Engineer: The target is the ABC-type transport auxiliary lipoprotein component domain-containing protein from Burkholderiaceae.

Target sequence: MRWGTLPCIGLAVLIGACASPATNFYTLDPDPSLSASTSAATNAPTNAPTSSRPIVAVIGPVTIPDVVDRPQIVTRVGDHGVAVNEFDRWAQPLNGDIGRVIAANLGTLLNSQQISVFDATRDPATVWHVRIDVMRFDSVPGRDVTVDVLWAVRPPGKGRVVTGRSVAHETVSGPGFAPLVAAHDRALASVSRDIAAAMQAPPA

Starting minibinder: GHLRLVVTDEEGEELVDTGKPMLLTAYVDGQRLTASVLALHANDRFYRFLVEYEVDGEYDFRFVKVPRNQ

In silico complex, binder last:
Amino acid sequence: MRWGTLPCIGLAVLIGACASPATNFYTLDPDPSLSASTSAATNAPTNAPTSSRPIVAVIGPVTIPDVVDRPQIVTRVGDHGVAVNEFDRWAQPLNGDIGRVIAANLGTLLNSQQISVFDATRDPATVWHVRIDVMRFDSVPGRDVTVDVLWAVRPPGKGRVVTGRSVAHETVSGPGFAPLVAAHDRALASVSRDIAAAMQAPPA
Amino acid sequence: GHLRLVVTDEEGEELVDTGKPMLLTAYVDGQRLTASVLALHANDRFYRFLVEYEVDGEYDFRFVKVPRNQ
């Protein structure tokens, strides 16, 4: 009795030949330079009473341009084109990651552990509210990034809203997406410094 | 709730450009809200309103983007 056998080698080769390219996932992170900035604030009077209330703030909502509102990292190609990068992706929704990083940056800049990214209803008498509208989030690998943000902050107790616009341009320190994302970290740190300054400014 | 904004002049006519007094009407789930414009930013493609509104005795504010008719 003869058994008909298909060559197992041929089937194994077909299965092995279907390996997919690796996909890289990136997060935004707070830029380390923010800790250096808070160290400069230690020149304040050392014997001043701790009379200022701790800053409590809620960040959000964050809006971003539709063209970058996707998992793939979007990069500019020429004046009117973009590339949607299938193998280099945000690890989480970009608008949420921007909000998280700005909240962390403000925590460092304002020396506060009470900066959150929640849309929960809070008593406006007790917290700052921060709103962020990202008008540009432009990425040019190996060259630069541009972040253009319209922001608004409201002091506790229904104080007068302060608005501002921050435009940050950062060079990209090398090829690939990791230096590109690091440039965005520096751009968001620049935006966060402007917001923090507005939250610390005396009332007009 | 779904926020819907309508920008009009004082007579209720919808505006396309700046330069006239503006009224903002806000709705959540079809319910009309008290609303006001805190700030306006504009470029060649969009108006961006900073809008304050009251829902159930609580105030909120946000940016709202409205395309310009060009």

Analyst: Every structure and every effect on binding described here is predicted by computation rather than measured.

Engineer: What do Leu38Phe and Glu52Ser do together, in the binder's third and fourth strands?

Analyst: The design ranks far lower than the start. Leu38 originally touches the target's Val161, and Glu52 forms a salt bridge with its Arg154. The variant has no reliable placement on the target, and either the added bulk or the lost charge could be responsible.

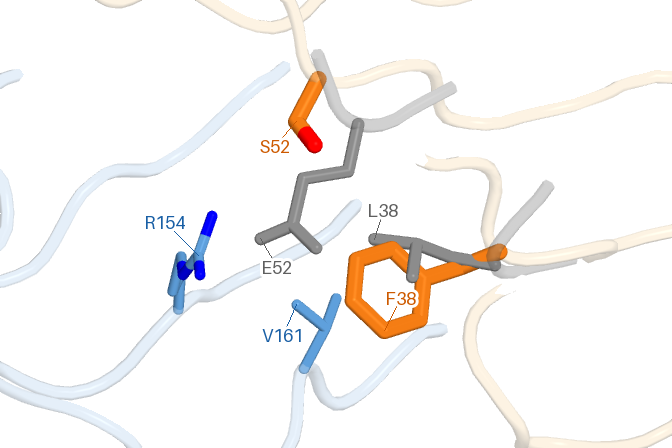
Leu38Phe and Glu52Ser near target Arg154 and Val161, with old side chains gray, new ones orange and target residues blue. In every panel, a dashed line is a polar contact in that particular model; a bond that most other predictions lack is treated as absent in the text.

Engineer: What about Phe63Leu, in the fifth strand?

Analyst: It is predicted to destabilize the complex greatly. Phe63 covers the target's Arg131, Asp133, Leu150, Trp151 and Ala152. Leucine is also hydrophobic, yet leaves the docking uncertain, which suggests that shape matters on this patch.

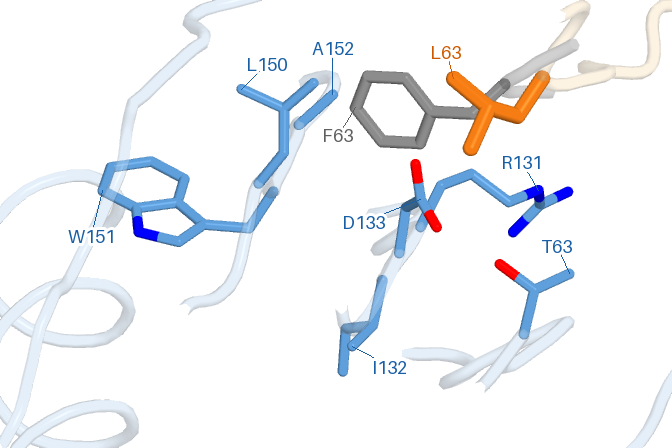
Phe63Leu laid onto the earlier pose, beside target Leu150, Trp151 and Ala152.

Engineer: And Arg48Glu in the fourth strand, with Phe61Ala in the fifth?

Analyst: That comes out far behind in the prediction. Arg48 pairs with the target's Asp133, while Phe61 lies against its His129, Arg131, Ala152 and Arg154. No dependable complex emerges afterward. Glutamate may repel Asp133 and alanine may leave a gap, but their effects cannot be separated.

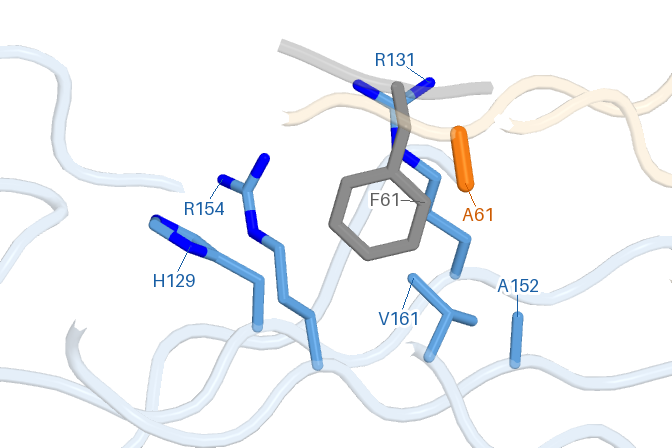
Phe61Ala among target His129, Arg131, Ala152 and Arg154.

Engineer: How does Glu52Tyr with Phe61Gln fare?

Analyst: It is a much poorer predicted binder, with no trustworthy pose. The binder gives up both the acid that pairs with target Arg154 and the ring that rests against it, and either loss might matter.

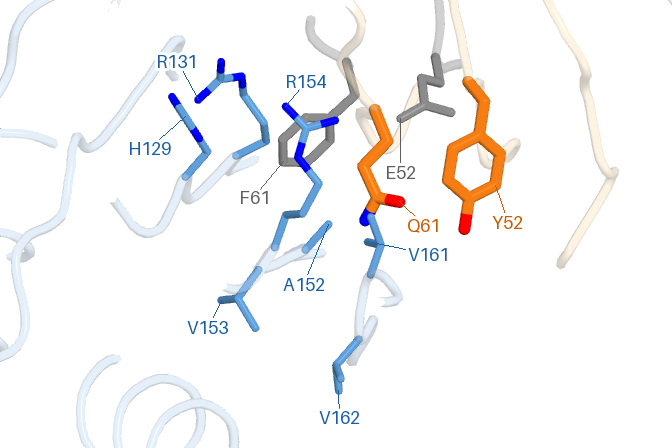
Glu52Tyr and Phe61Gln laid onto the earlier pose, near target Arg131, Arg154 and Val161.

Engineer: Suppose the only change is Phe63Tyr.

Analyst: It ranks worse than the start, and its placement is uncertain. Tyrosine keeps the ring but adds a hydroxyl, which may be costly to bury near the target's Leu150 and Ala152.

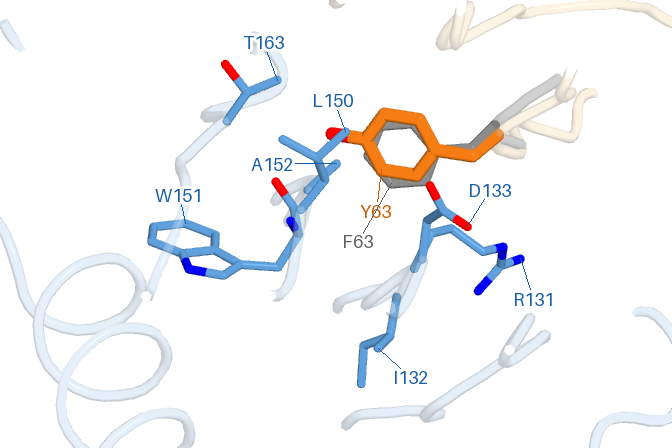
Phe63Tyr beside target Asp133, Leu150 and Ala152.

Engineer: What happens with Arg48Tyr and Phe63Ile?

Analyst: The design ranks far higher and becomes the parent sequence. Tyr48 gives up the salt bridge but lies against the target's Asp133, Met135 and Leu150, while Ile63 meets the same residues as phenylalanine. Binder Leu40 gains contact with target Thr163, and binder His41 with target Arg165. Binder Leu50 shifts from the target's Ala152 to its Val161, which binder Leu38 releases. The sheet may sit more snugly, though neither change can be credited alone.

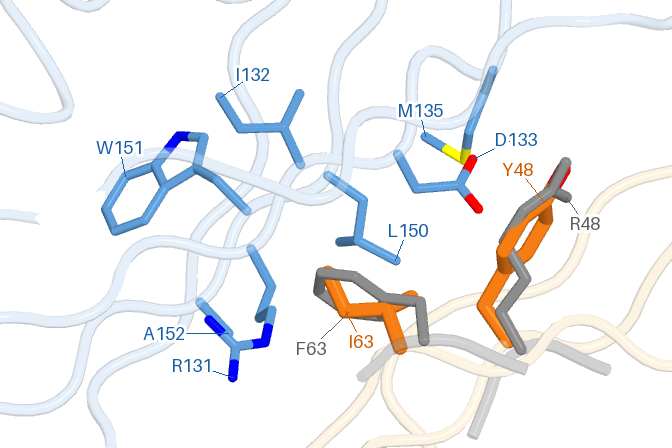
Arg48Tyr and Phe63Ile with target Asp133, Met135, Leu150 and Ala152.

Engineer: On that parent, what does Asp60Gln do in the fifth strand?

Analyst: It is predicted to destabilize the complex severely. Asp60 forms a salt bridge with the target's Arg131, and with neutral glutamine there is no convincing pose. The charge pair probably helps position the strand.

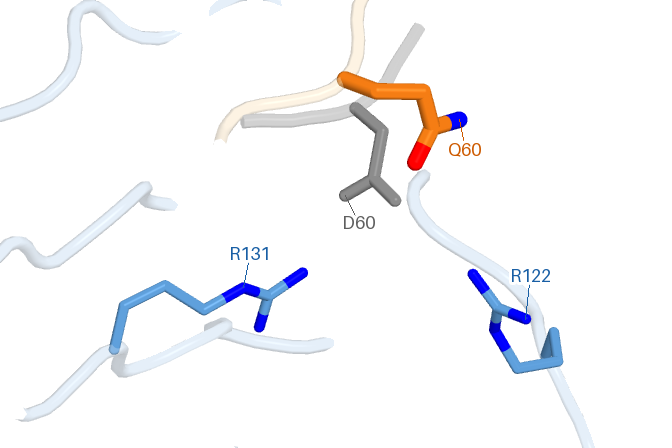
Asp60Gln laid onto the earlier pose, near target Arg122 and Arg131.

Engineer: And Leu40Met, in the third strand, together with Phe61Gln?

Analyst: That ranks far worse, without a reliable docking. Leu40 touches the target's Leu150 and Thr163, and Phe61 in this parent also reaches target Val161. Losing the ring is a plausible cause, but methionine could contribute.

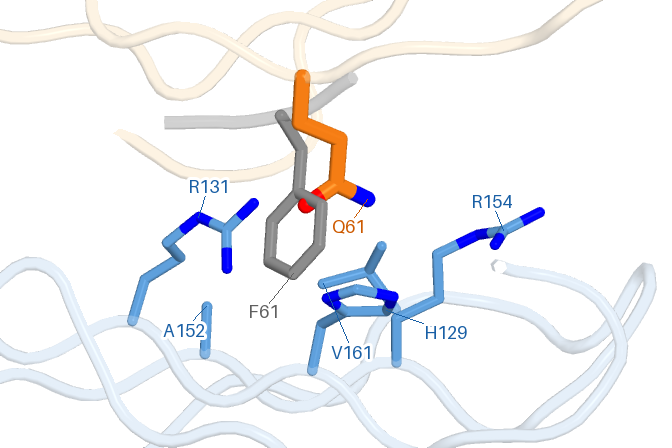
Phe61Gln laid onto the earlier pose, among target His129, Arg131, Arg154 and Val161.

Engineer: What about Ile63Ser?

Analyst: It comes out far behind the parent sequence in the prediction, and no clear pose remains. Small, polar serine probably cannot cover the surface that isoleucine buries around the target's Leu150, Trp151 and Ala152.

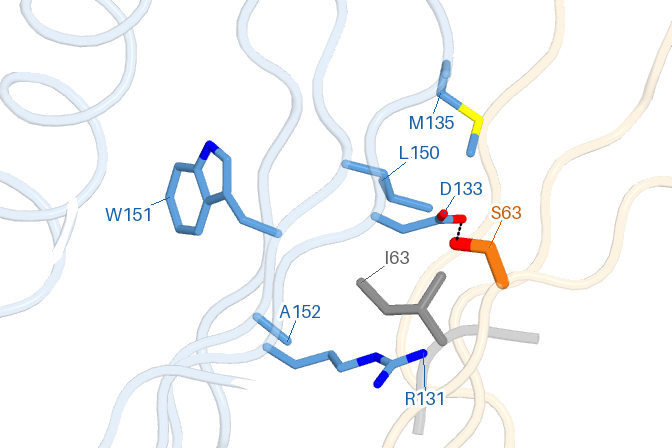
Ile63Ser beside target Leu150, Trp151 and Ala152.

Engineer: And Ile63Met?

Analyst: It ranks lower. Methionine keeps isoleucine's contacts and adds the target's Ile132, while binder Arg62 moves away from target Pro61 and Arg131. The flexible chain may fit less well than branched isoleucine, despite touching more residues.

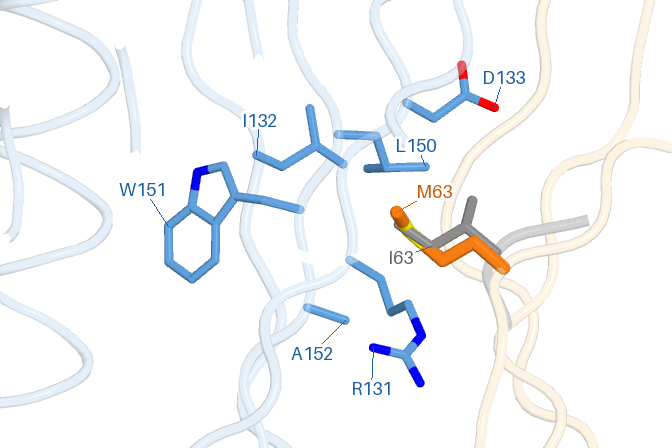
Ile63Met with target Arg131, Ile132, Asp133 and Leu150.

Engineer: How does Phe61Lys compare?

Analyst: It is a far poorer predicted binder, with no settled position on the target. Lysine removes the ring and would bring positive charge near the target's Arg131 and Arg154, so lost packing and repulsion are both likely.

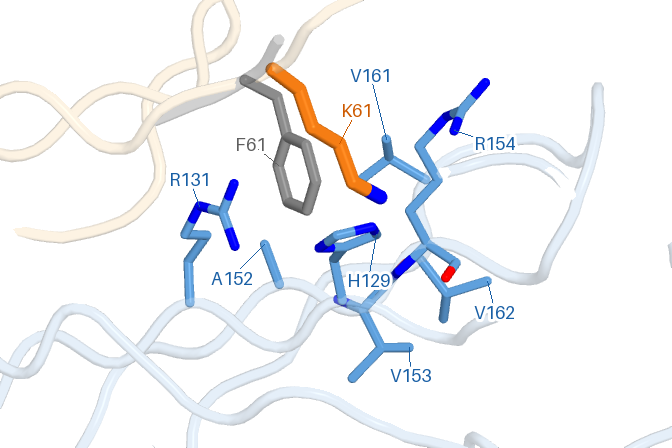
Phe61Lys laid onto the earlier pose, near target His129, Arg131 and Arg154.

Engineer: What does Asp17Arg do, in the binder's first helix?

Analyst: It ranks far better and is carried into the parent sequence. Neither residue makes lasting contact with the target, and binder His41 loses its contact with target Arg165. The contacts do not explain this gain.

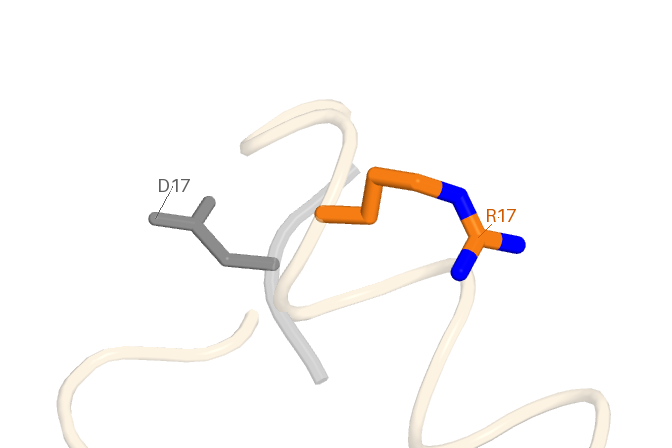
Asp17Arg with the old binder laid onto the new pose and no target residue close enough to draw.

Engineer: What about Tyr59Asp, in the fifth strand?

Analyst: It is predicted to stabilize the complex, and joins the parent sequence. Tyr59 rests against the target's Arg154, whereas Asp59 makes a backbone hydrogen bond to that residue and touches target Lys158. An acid may suit this basic neighborhood. The gain comes even though binder Asp60 now lies near the like-charged target Asp123, and binder Arg62 loses its packing against target Arg131.

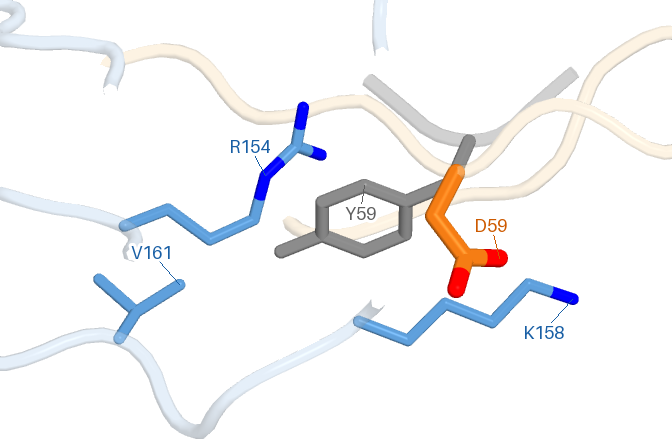
Tyr59Asp beside target Arg154, Lys158 and Val161.

Engineer: And Tyr48Val combined with Phe61Leu?

Analyst: The design ranks far lower. Val48 keeps the target's Leu150 but loses Asp133 and Met135. Leu61 retains the backbone hydrogen bond to target Arg131 but no longer reaches His129, Ala152 or Arg154. Binder Asp59 also loses its hydrogen bond, and binder Ile63 its contact with target Leu150. Both replacements seem too small, though their shares of the loss are unknown.

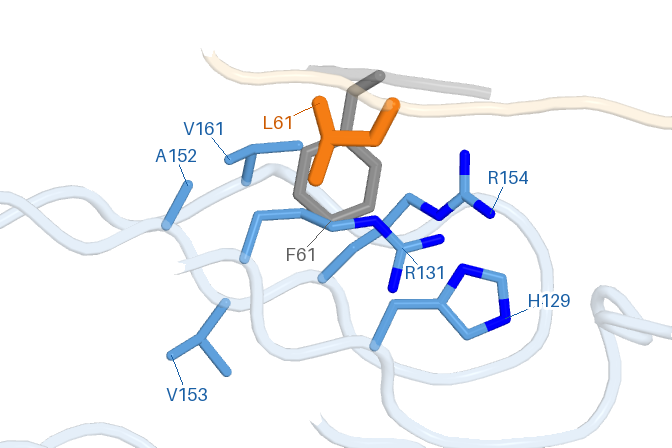
Phe61Leu among target His129, Arg131, Ala152, Arg154 and Val161.

Engineer: What does Phe61His do by itself?

Analyst: It comes out far behind in the prediction. Histidine keeps phenylalanine's contacts and adds a hydrogen bond to the backbone of target Ala152, but binder Asp59 loses its bond to target Arg154. Burying a more polar ring may cost more than the new bond returns.

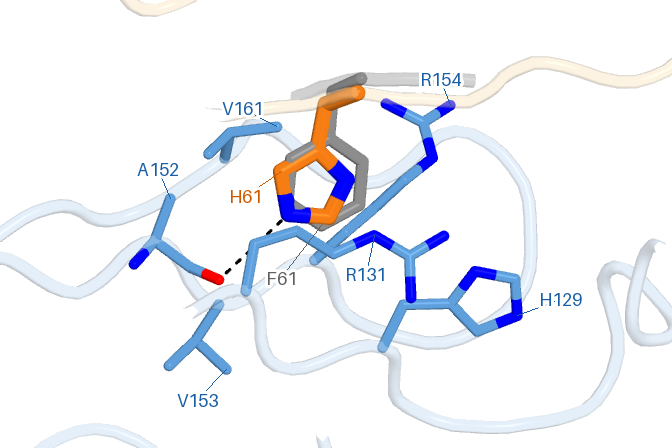
Phe61His with target Arg131, Ala152 and Arg154.

Engineer: How about Gly57Ser, in the loop before the fifth strand?

Analyst: It ranks about level with the parent sequence, which keeps glycine. Gly57 only grazes the target's Lys158 and serine makes no persistent contact, so this position appears to contribute little.

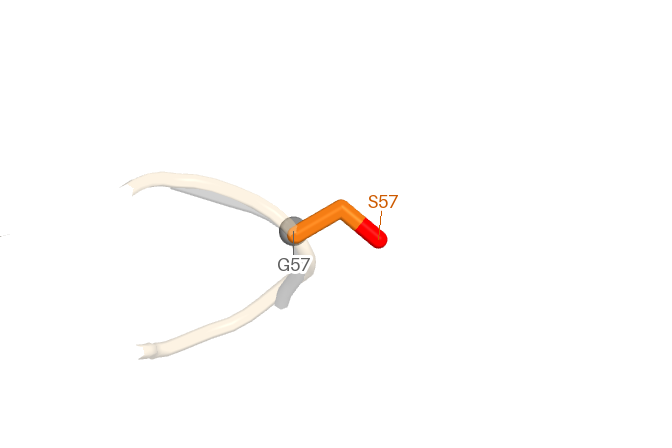
Gly57Ser, with no target residue close enough to draw.

Engineer: And Arg62Lys, in the fifth strand?

Analyst: It is a poorer predicted binder. Arg62 sits near the target's Arg131, a like charge, while lysine has no consistent target contact. Easing that repulsion might be expected to help, so the contacts leave this result unexplained.

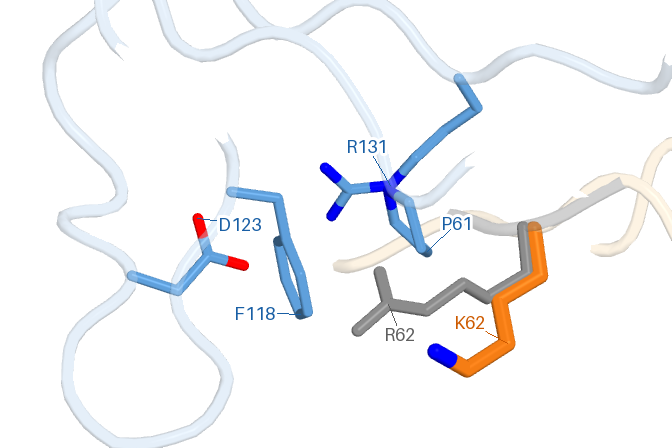
Arg62Lys with target Pro61, Phe118, Asp123 and Arg131.

Engineer: Which design ranks best overall?

Analyst: The one carrying Asp17Arg, Arg48Tyr, Tyr59Asp and Phe63Ile. It ranks far higher than the start, and its interface is predicted with confidence.

Its sequence: GHLRLVVTDEEGEELVRTGKPMLLTAYVDGQRLTASVLALHANDRFYYFLVEYEVDGEDDFRIVKVPRNQ

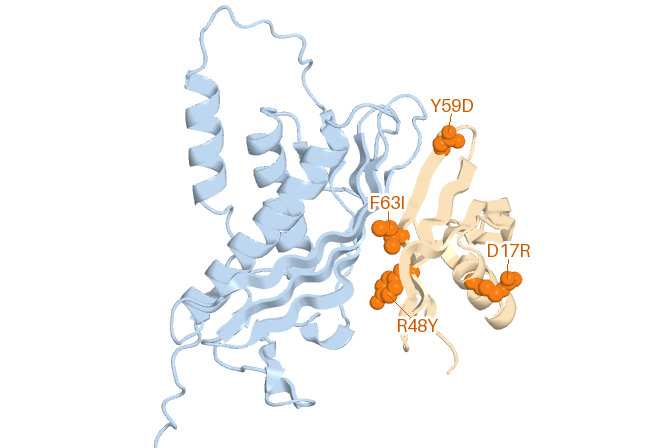
The whole final complex, with the target pale blue, the binder pale orange and side chains that differ from the start as orange spheres.

Engineer: What does this target want from a binder?

Analyst: The predictions favor a sheet whose fifth strand makes backbone hydrogen bonds to the target's Arg131 and Arg154 and covers the surface around its Ala152 with hydrophobic side chains. Among the residues tried, that means phenylalanine at binder position 61 and isoleucine at 63, the latter together with Tyr48 lying across target Asp133, Met135 and Leu150. The binder's Leu40, His41 and Leu50 extend the packing.

They also favor aspartate at binder position 60, paired with target Arg131, and at 59, near target Arg154 and Lys158. Arginine is preferred at binder positions 17 and 62, for reasons the contacts do not show. What they disfavor is neutralizing Asp60, putting a polar or positive side chain at 61, shrinking 48 and 61 together, or placing a polar group at 63, where even hydrophobic residues are not interchangeable.